# Reading a nanobody interface, replacement by replacement

The target is an Aeromonas homolog of the phage protein VPDG_00122, or possibly one domain of it. Its site is a surface of strands and neighbouring loops, where charged side chains mix with nonpolar ones.

Target sequence: MAIPQVTYDLVIYRGDSKRIQMKFVNIDDQTGAEAPVDFTNLEVVLQARYQPDDLTPVFTLPWTLIGSAKNGIGYFTLNKTLSETLAAPYGTEKRASGVYDIQFWSKTDPEAAFSPVKGNWRVELDVTRKK

The binder is a nanobody (VHH), and it starts as: EVQLVESGGGVVQPGGSLRLSCAASGFAIRDYPSYWYRQAAGIERELIAAIYKLGSTLYVDSVKGRFTISRDNSENTMYLQMNSLRAEDTGLYYCATKDLLLGYRQTTYWGQGTLVTVSS

The two are predicted to dock like this:
């Protein structure tokens, strides 16, 4: 069984606090059967950067489980303070953008690390001139 | 550029203690997992301890209870406290870290190693 990798773009509305709830599943390559990812021995983070080669992330979010670690369900929190302090590169309106991934780090096999989600992130204005 | 520099190795008697340091530059250790490996003569380098981005730790059974991995984010330095040392702990100790972008690339960065000798 394997966890599929997907590309998903993240839109952050400036001034909002919100939770990004996700469910991760393993998929059997031969049958297509799904089973929830067991997070018991995983450390999970979301890390964002302005550019892929940056060594310093713009922000890092921890994963918060919902219920049992065996249910495959949890969330990341984008709090209001974070979205209000993000700056656009090079002095544009307080909008910023970059790349991110969600990373699973095995706590039983340190050579095993995986990124089930990657994509772009951007900040949008959440008032009358934006949706 | 990324650099890891180990220090603190030396000669110690069985039952003694040593504290190894790994000073990092070019990146912040709070943003990356950190690892200690050791290599005894004639065998492959083996993991002994890890500390992950959010602070959880892993130890292999042979060092559990005797070794403690830690980091000081303000000093950008990782440590390995080694207590109750035994002859089988003799070896070259390396610190390591892995690249930030698992969805785009994965690279391991290594220090040069520091020698620990446990002998009577």
């Amino acid at each position: 069984m394997a966890i599929p990798q997907v590309t998903y773009d993240l839109v952050i509305y400036r001034g909002d606090s919100k939770r990004i709830q996700m469910k991760f599943v393993n998929i059997d390559d031969q049958t297509g059967a799904e089973a929830p990812v067991d997070f018991t021995n995983l450390e999970v983070v979301l890390q964002a950067r302005y550019q892929p080669d940056d060594l310093t992330p713009v922000f890092t979010l921890p994963w918060t489980l919902i219920g049992s670690a065996k249910n495959g369900i949890g969330y990341f929190t984008l709090n209001k303070t974070l979205s209000e302090t993000l700056a656009a590169p090079y002095g544009t309106e307080k909008r910023a953008s970059g790349v991110y991934d969600i990373q699973f780090w095995s706590k039983t096999d340190p050579e095993a690390a995986f990124s089930p989600v990657k994509g772009n992130w951007r900040v949008e204005l959440d008032v009358t001139r934006k949706k | 550029e990324v650099q890891l520099v180990e220090s603190g190795g030396g000669v110690v008697q069985p039952g003694g203690s040593l504290r190894l340091s790994c000073a990092a530059s070019g990146f912040a250790i709070r943003d990356y997992p950190s690892y200690w490996y050791r290599q005894a003569a004639g065998i492959e380098r083996e993991l002994i301890a890890a500390i992950y981005k959010l602070g959880s730790t892993l130890y292999v059974d042979s060092v559990k209870g005797r070794f403690t991995i830690s980091r000081d984010n303000s000093e950008n330095t990782m440590y390995l406290q080694m207590n109750s040392l035994r002859a089988e702990d003799t070896g070259l100790y390396y610190c390591a870290t892995k690249d930030l972008l698992l969805g785009y690339r994965q690279t391991t960065y290594w220090g040069q190693g520091t020698l620990v000798t446990v002998s009577s």

Every structure and binding effect described here is computed rather than measured. Residues are numbered sequentially along each chain, without an antibody numbering scheme.

All three of the binder's recognition loops meet the target in the starting model. CDR1 lies against target Leu55, Pro57 and Trp105, CDR2 runs beside Glu43 and Lys107, and CDR3 reaches Arg49, Pro52 and Asp101. Each step makes replacements in the best binder so far, called the working design, and is compared with it.

## Tyrosine 52 to serine, lysine 53 to proline

Would swapping the working design for this variant improve predicted binding? No, it is a lateral change.

Binder Tyr52 rests against target Glu43, Trp105 and Lys107, whereas serine offers just a hydrogen bond to Glu43. Proline, which has no backbone NH, gives up Lys53's hydrogen bonds to target Glu43, Gln47 and Gln103. New contacts with target Pro110 and Glu111 elsewhere may offset these losses.

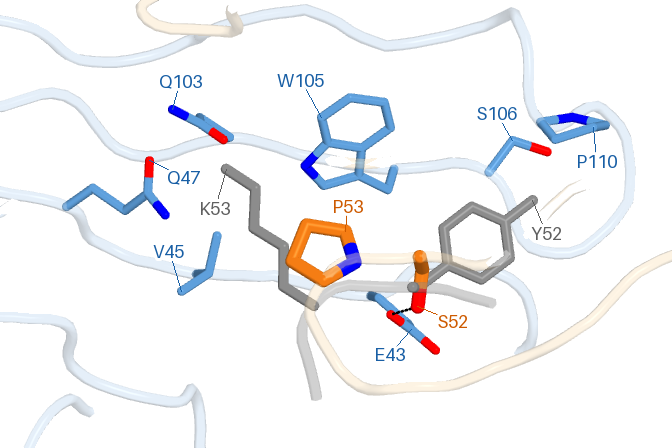
Tyrosine 52 to serine and lysine 53 to proline, with old side chains in gray, new ones in orange, and target residues including Glu43 and Trp105 in blue. Dashes in these pictures mark polar contacts in a single prediction; the text counts only contacts that most of the models share.

## Lysine 53 to serine, lysine 98 to asparagine, leucine 101 to glutamate

Is this variant predicted to be a stronger or weaker binder than the working design? Weaker.

The model cannot place it reliably, so only the old contacts offer clues. Binder Lys53 and Lys98 both lean on target Trp105, Lys98 forms a salt bridge with target Glu111, and Leu101 touches target Arg49 and Pro52. Losing any of these could matter.

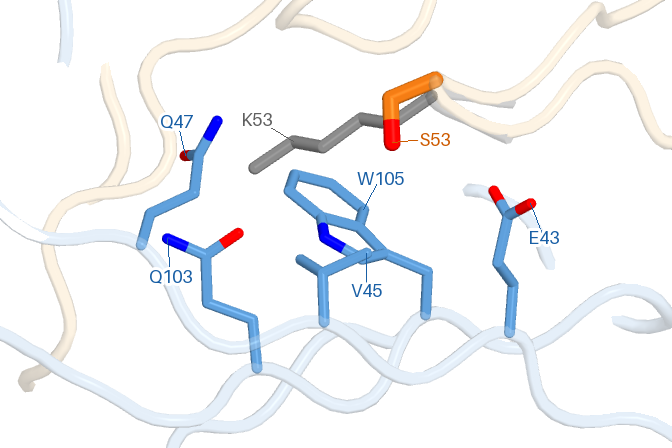
Lysine 53 to serine, overlaid on the earlier pose near target Glu43, Gln47 and Trp105.

## Lysine 53 to tyrosine, serine 56 to alanine

Could these replacements boost the computed affinity? No, it likely stays level.

Binder Tyr53 keeps the lysine's hydrogen bonds to target Glu43 and Gln103 and lays its ring against Val45 and Trp105, so a positive charge seems dispensable here. Binder residue 56 only grazes target Glu43 and Lys107, whether serine or alanine.

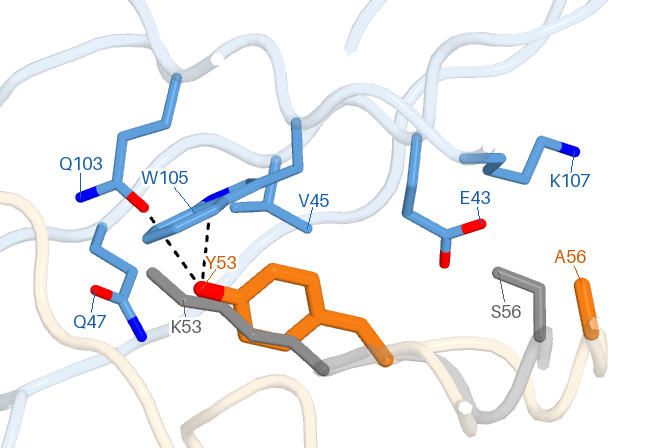
Lysine 53 to tyrosine and serine 56 to alanine, with target Glu43, Val45, Trp105 and Lys107.

## Tyrosine 35 to asparagine, leucine 54 to tyrosine

Is modelled binding worse or better with this pair? Neither; it is about unchanged.

The shorter Asn35 loses most of the tyrosine's contact with target Pro110. Binder Tyr54 does what leucine does, covering target Glu43, Val45 and Pro62 while its backbone bonds to Glu43. That patch appears to accept either bulky side chain.

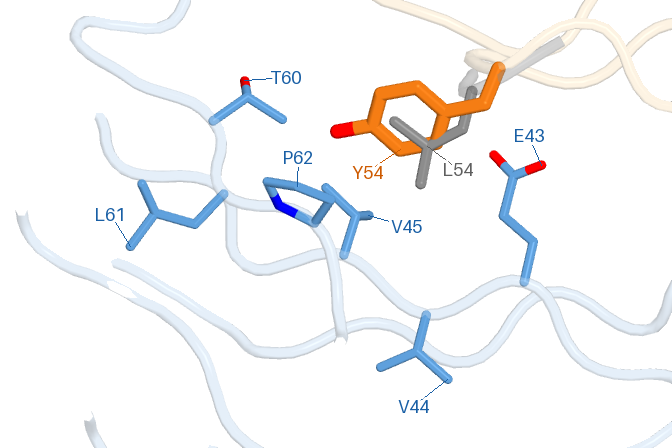
Leucine 54 to tyrosine, beside target Glu43, Val45 and Pro62.

## Lysine 53 to glutamate, leucine 58 to lysine

Is predicted binding lower or higher after these replacements? Much lower.

No dependable structure emerges, but charge repulsion is a plausible cause. Binder position 53 sits by target Glu43 and turns negative, while position 58, where leucine rests on target Lys107 and Thr108, turns positive. The two effects cannot be separated here.

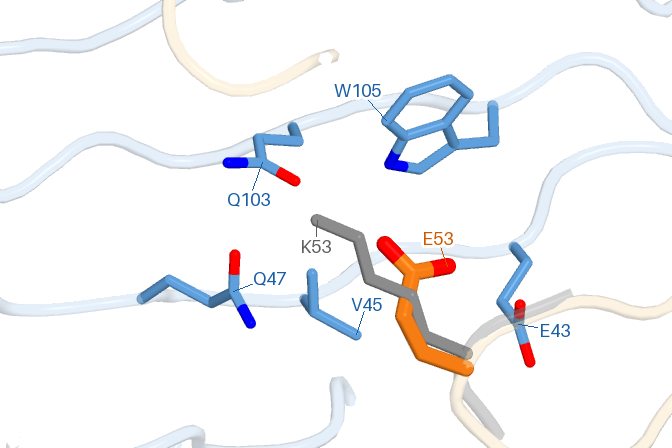
Lysine 53 to glutamate, overlaid on the earlier pose near target Glu43, Gln47 and Gln103.

## Aspartate 99 to threonine

Does threonine here reduce predicted binding? No, binding holds.

Binder Asp99 has no consistent partner on the target in this design, and threonine merely brushes target Leu55 and Trp105. With little lost or gained, the starting sequence remains the working design.

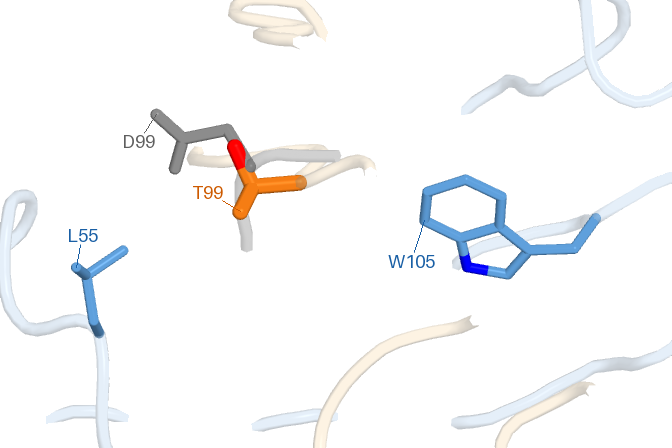
Aspartate 99 to threonine, near target Leu55 and Trp105.

## Leucine 58 to isoleucine, aspartate 99 to glycine

Would adopting this variant improve the computed binding? No, it is a large setback.

Its position on the target is uncertain. Isoleucine branches closer to the backbone than leucine and may fit less well against target Lys107 and Thr108, while glycine may loosen CDR3. The old contacts alone do not explain so large a drop.

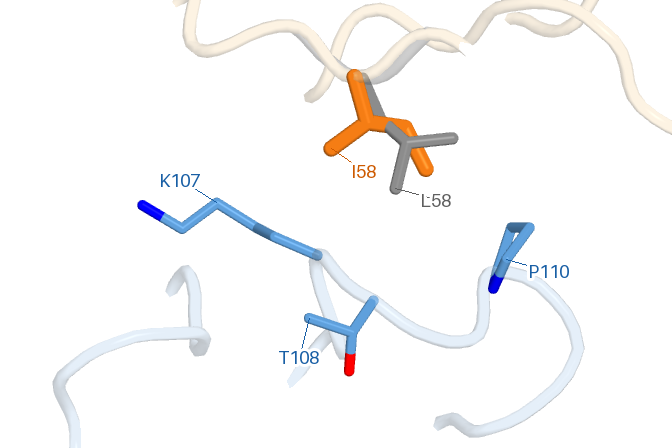
Leucine 58 to isoleucine, overlaid on the earlier pose beside target Lys107, Thr108 and Pro110.

## Aspartate 31 to valine, arginine 105 to lysine

Should we expect a stronger or weaker binder from this pair? A weaker one.

In the working design, binder Asp31 touches target Pro57 and bonds through its backbone to Gln47. Binder Arg105 forms a salt bridge with target Asp53 and a hydrogen bond to the Pro52 backbone. Lysine keeps the charge but may miss that geometry, though the variant has no trustworthy model to check.

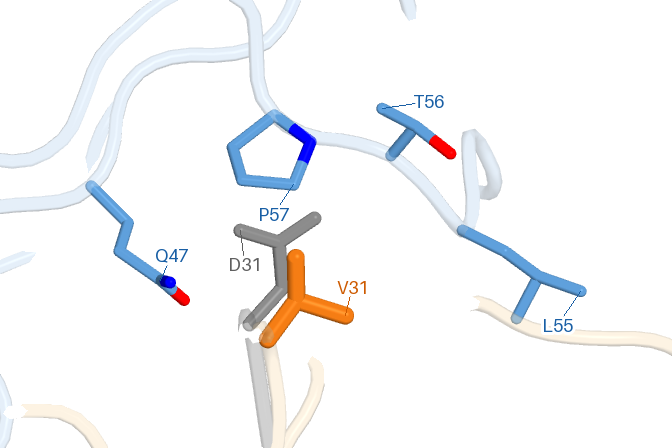
Aspartate 31 to valine, with target Gln47, Leu55 and Pro57.

## Leucine 54 to glycine, glycine 103 to glutamine

Could these two changes boost predicted affinity? No, they likely reduce it sharply.

Glycine at binder position 54 removes the side chain that covers target Val45 and Pro62. Glutamine adds bulk where binder Gly103 skims target Gln5, Ser115 and Lys118. Lost packing and crowding are both possible, since the model settles on no clear arrangement.

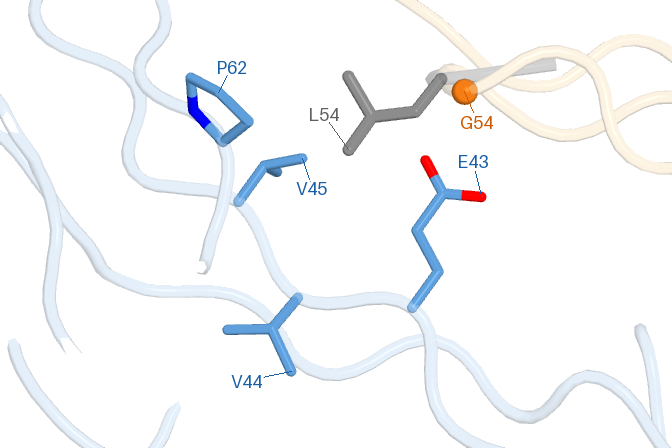
Leucine 54 to glycine, beside target Glu43, Val45 and Pro62.

## Serine 56 to isoleucine

Is computed binding worse or better with isoleucine here? Worse.

Binder Ser56 sits at the fringe of target Glu43 and Lys107. The variant cannot be positioned with confidence, but a branched, greasy side chain may be a poor fit beside those charged groups. Even a lightly engaged position can restrict the choice of residue.

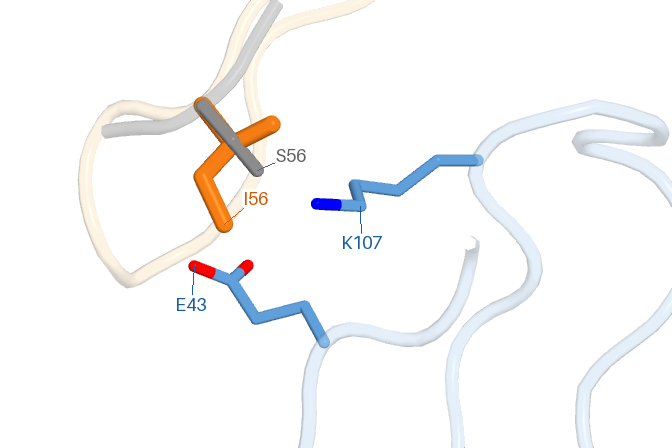
Serine 56 to isoleucine, overlaid on the earlier pose near target Glu43 and Lys107.

## Leucine 101 to phenylalanine

Is predicted binding lower or higher after this replacement? Higher.

Binder Leu101 reaches target Arg49 and Pro52. Phenylalanine keeps both and extends to target Gln47, Val99, Tyr100 and Asp101. The broad, flat ring probably fills this part of the site more completely, outweighing hydrogen bonds lost elsewhere to target Gln47 and Gln103. Phe101 enters the working design.

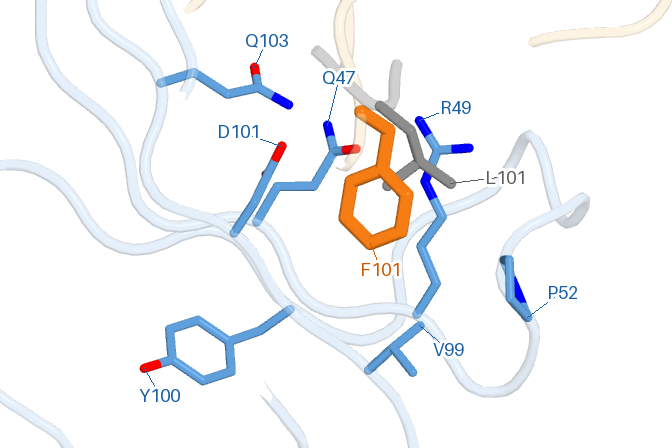
Leucine 101 to phenylalanine, among target Gln47, Arg49, Pro52, Val99, Tyr100 and Asp101.

## Tyrosine 52 to phenylalanine, serine 56 to glycine, aspartate 99 to lysine

Does this trio reduce modelled binding? No, it holds steady.

In the updated working design, binder Ser56 hydrogen bonds to target Glu43, and Asp99 forms a salt bridge with target Arg49. Both links go, as does Tyr52's bond to the target Ser106 backbone. Binder Lys99 brings a like charge near Arg49 but bonds to the target Pro52 backbone, and restored bonds to target Gln47 and Gln103 may also compensate.

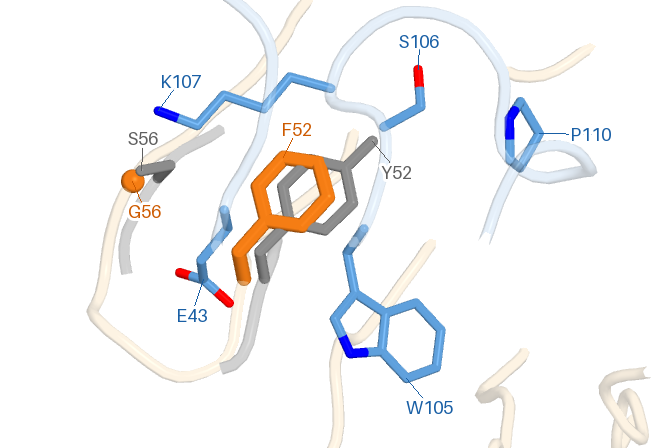
Tyrosine 52 to phenylalanine and serine 56 to glycine, with target Glu43, Ser106 and Lys107.

## Aspartate 31 to leucine, serine 56 to tryptophan

Would switching to this variant improve predicted binding? No, it is a setback.

Binder Leu31 touches target Pro57 just as aspartate does. Trp56 stays against target Lys107 but loses the serine's hydrogen bond to Glu43. Glycine also loses that bond in a variant that holds level, so bulk at position 56 is the likelier problem, although Leu31 may contribute.

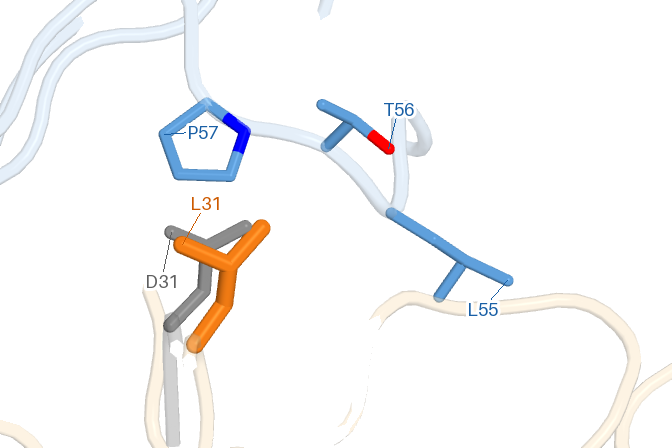
Aspartate 31 to leucine, near target Leu55, Thr56 and Pro57.

## Leucine 58 to tyrosine, leucine 100 to isoleucine

Is this variant computed to bind more strongly or more weakly than the working design? More strongly.

Binder Tyr58 keeps contact with target Thr108 and trades Lys107 for Pro110, a ring that often suits aromatic partners. Binder Ile100 retains the leucine's contacts with target Trp105, Ala113 and Phe114 and adds Gln103. Nearby, the Leu102 backbone gains a hydrogen bond to target Gln5. Either replacement could be responsible, and both are carried forward.

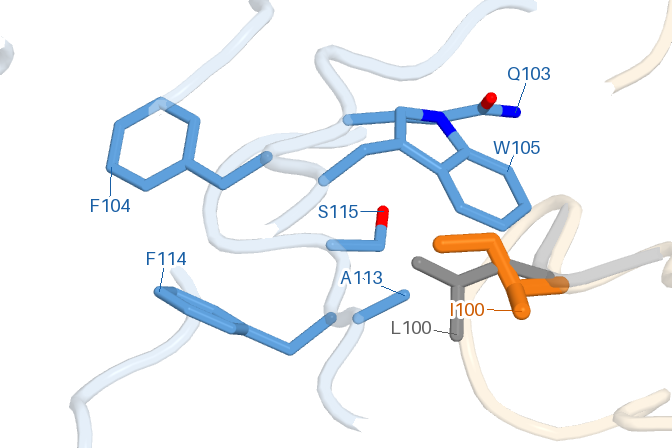
Leucine 100 to isoleucine, against target Gln103, Trp105, Ala113 and Phe114.

## Aspartate 99 to tyrosine

Could tyrosine here boost the expected affinity? No, it likely lowers it.

Binder Asp99's salt bridge with target Arg49 gives way to a hydrogen bond to the Pro52 backbone. The variants with threonine or lysine here hold level, so lost charge is probably not the whole explanation. The large ring may be awkward for this part of CDR3.

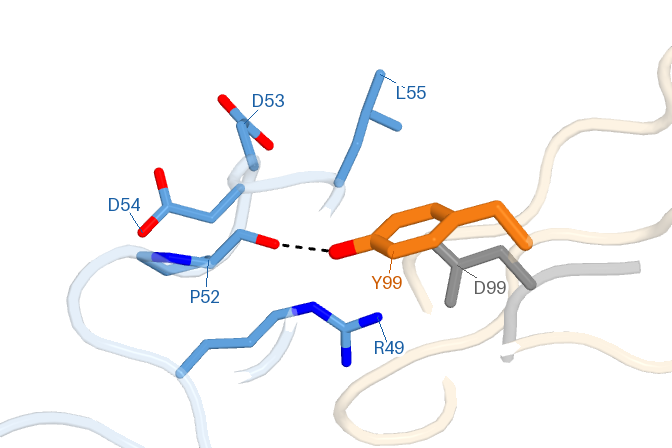
Aspartate 99 to tyrosine, near target Arg49, Pro52 and Leu55.

## Leucine 54 to tyrosine, phenylalanine 101 to asparagine

Is predicted binding worse or better with these replacements? Far worse.

Binder Tyr54 again preserves the leucine's contacts. Asn101 hydrogen bonds to target Arg49 and the Pro52 backbone, but leaves Gln47, Val99, Tyr100 and Asp101 without the ring's packing. Since an earlier variant tolerates Tyr54, suspicion falls mainly on the loss of Phe101.

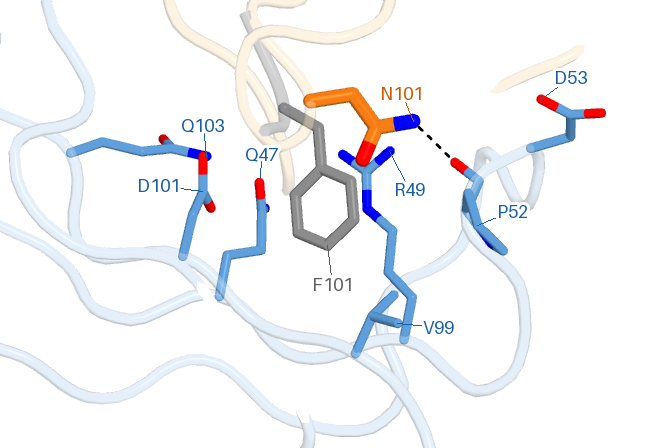
Phenylalanine 101 to asparagine, among target Gln47, Arg49, Pro52 and Val99.

## Phenylalanine 27 to tyrosine, tyrosine 35 to phenylalanine, tyrosine 52 to phenylalanine

Is modelled binding lower or higher after these aromatic swaps? Higher.

Binder residue 27 only brushes target Leu55 either way, and Phe35 eases off target Pro110. Phe52 loses the hydrogen bond to the target Ser106 backbone but stays nestled against Glu43, Trp105, Ser106, Lys107 and Pro110. Binder Asp99 newly touches target Leu55, yet the contacts do not clearly explain the gain. All three replacements join the working design.

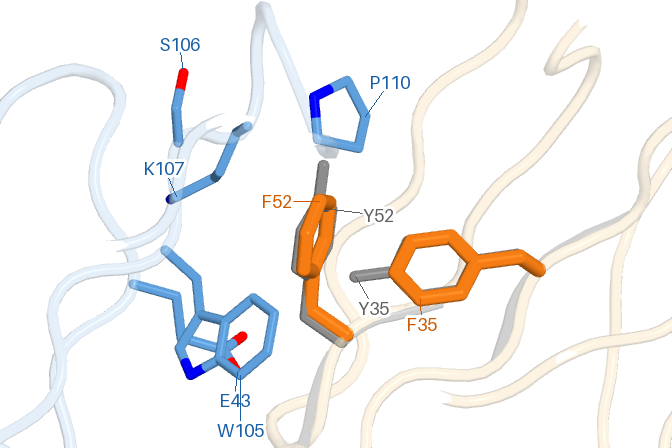
Tyrosine 52 to phenylalanine and tyrosine 35 to phenylalanine, with target Trp105, Ser106 and Pro110.

## Lysine 53 to tyrosine, phenylalanine 101 to glutamine

Does this pair reduce predicted binding? Yes, it does.

Binder Tyr53 keeps the hydrogen bonds to target Glu43 and Gln103 and adds contact with Gln47 and Trp105. Gln101 exchanges all of the phenylalanine's packing for a hydrogen bond to the target Pro52 backbone. Tyr53 is tolerated in an earlier step, so the missing ring at position 101 is again the probable cause.

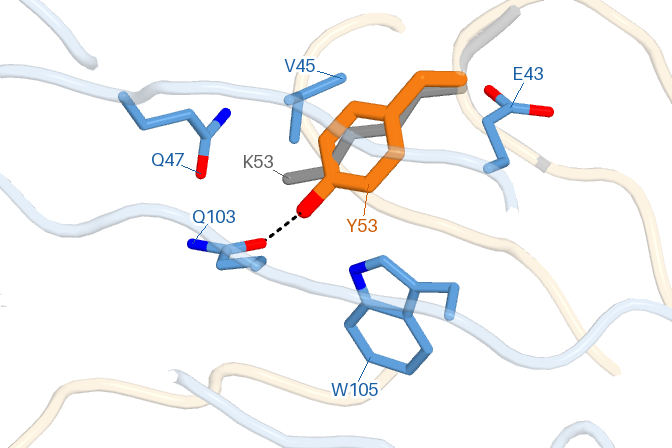
Lysine 53 to tyrosine, beside target Glu43, Val45, Gln47, Gln103 and Trp105.

## The resulting design

The best design in the series is: EVQLVESGGGVVQPGGSLRLSCAASGYAIRDYPSFWYRQAAGIERELIAAIFKLGSTYYVDSVKGRFTISRDNSENTMYLQMNSLRAEDTGLYYCATKDIFLGYRQTTYWGQGTLVTVSS

It differs from the start by carrying Tyr27, Phe35, Phe52, Tyr58, Ile100 and Phe101. Its predicted binding is far better, and its interface is modelled with confidence.

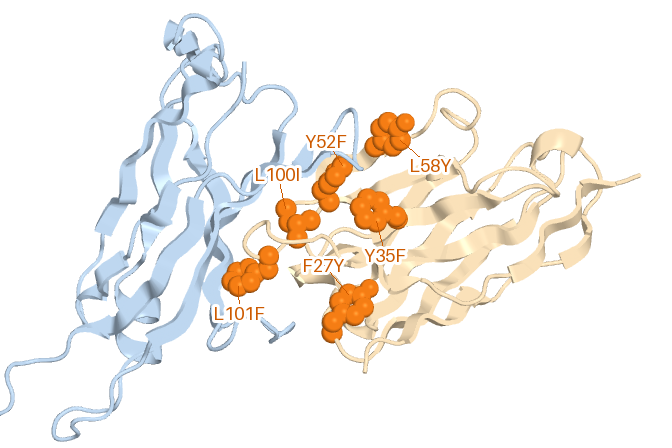
The whole final complex, with the target in pale blue, the binder in pale orange, and side chains that differ from the start as orange spheres.

## What this target wants from a binder

The predictions most clearly favor phenylalanine at binder position 101, spread across the target surface around Arg49, Pro52 and Val99. Beside it, they favor an aliphatic residue at binder position 100 against target Trp105 and Phe114, while the backbone of binder Leu102 bonds to target Gln5 and Asp101.

In CDR2, the favored design has aromatic rings at positions 52 and 58 against the target stretch from Trp105 to Pro110, though neither replacement is tested alone. Leucine or tyrosine at binder position 54 covers target Val45, and lysine or tyrosine at position 53 links to target Glu43 and Gln103. Outside these loops, binder Tyr32 hydrogen bonds to target Arg49 and Leu55, and Tyr37 to target Glu111.

The predictions argue against bulk at binder position 56 and tyrosine at 99. With less certainty, because the replacements come in combinations, they also disfavor polar or charged residues at 101, glycine at 54 or 99, nonpolar substitutes for Asp31, and charges at 53 and 58 that match their neighbours on the target.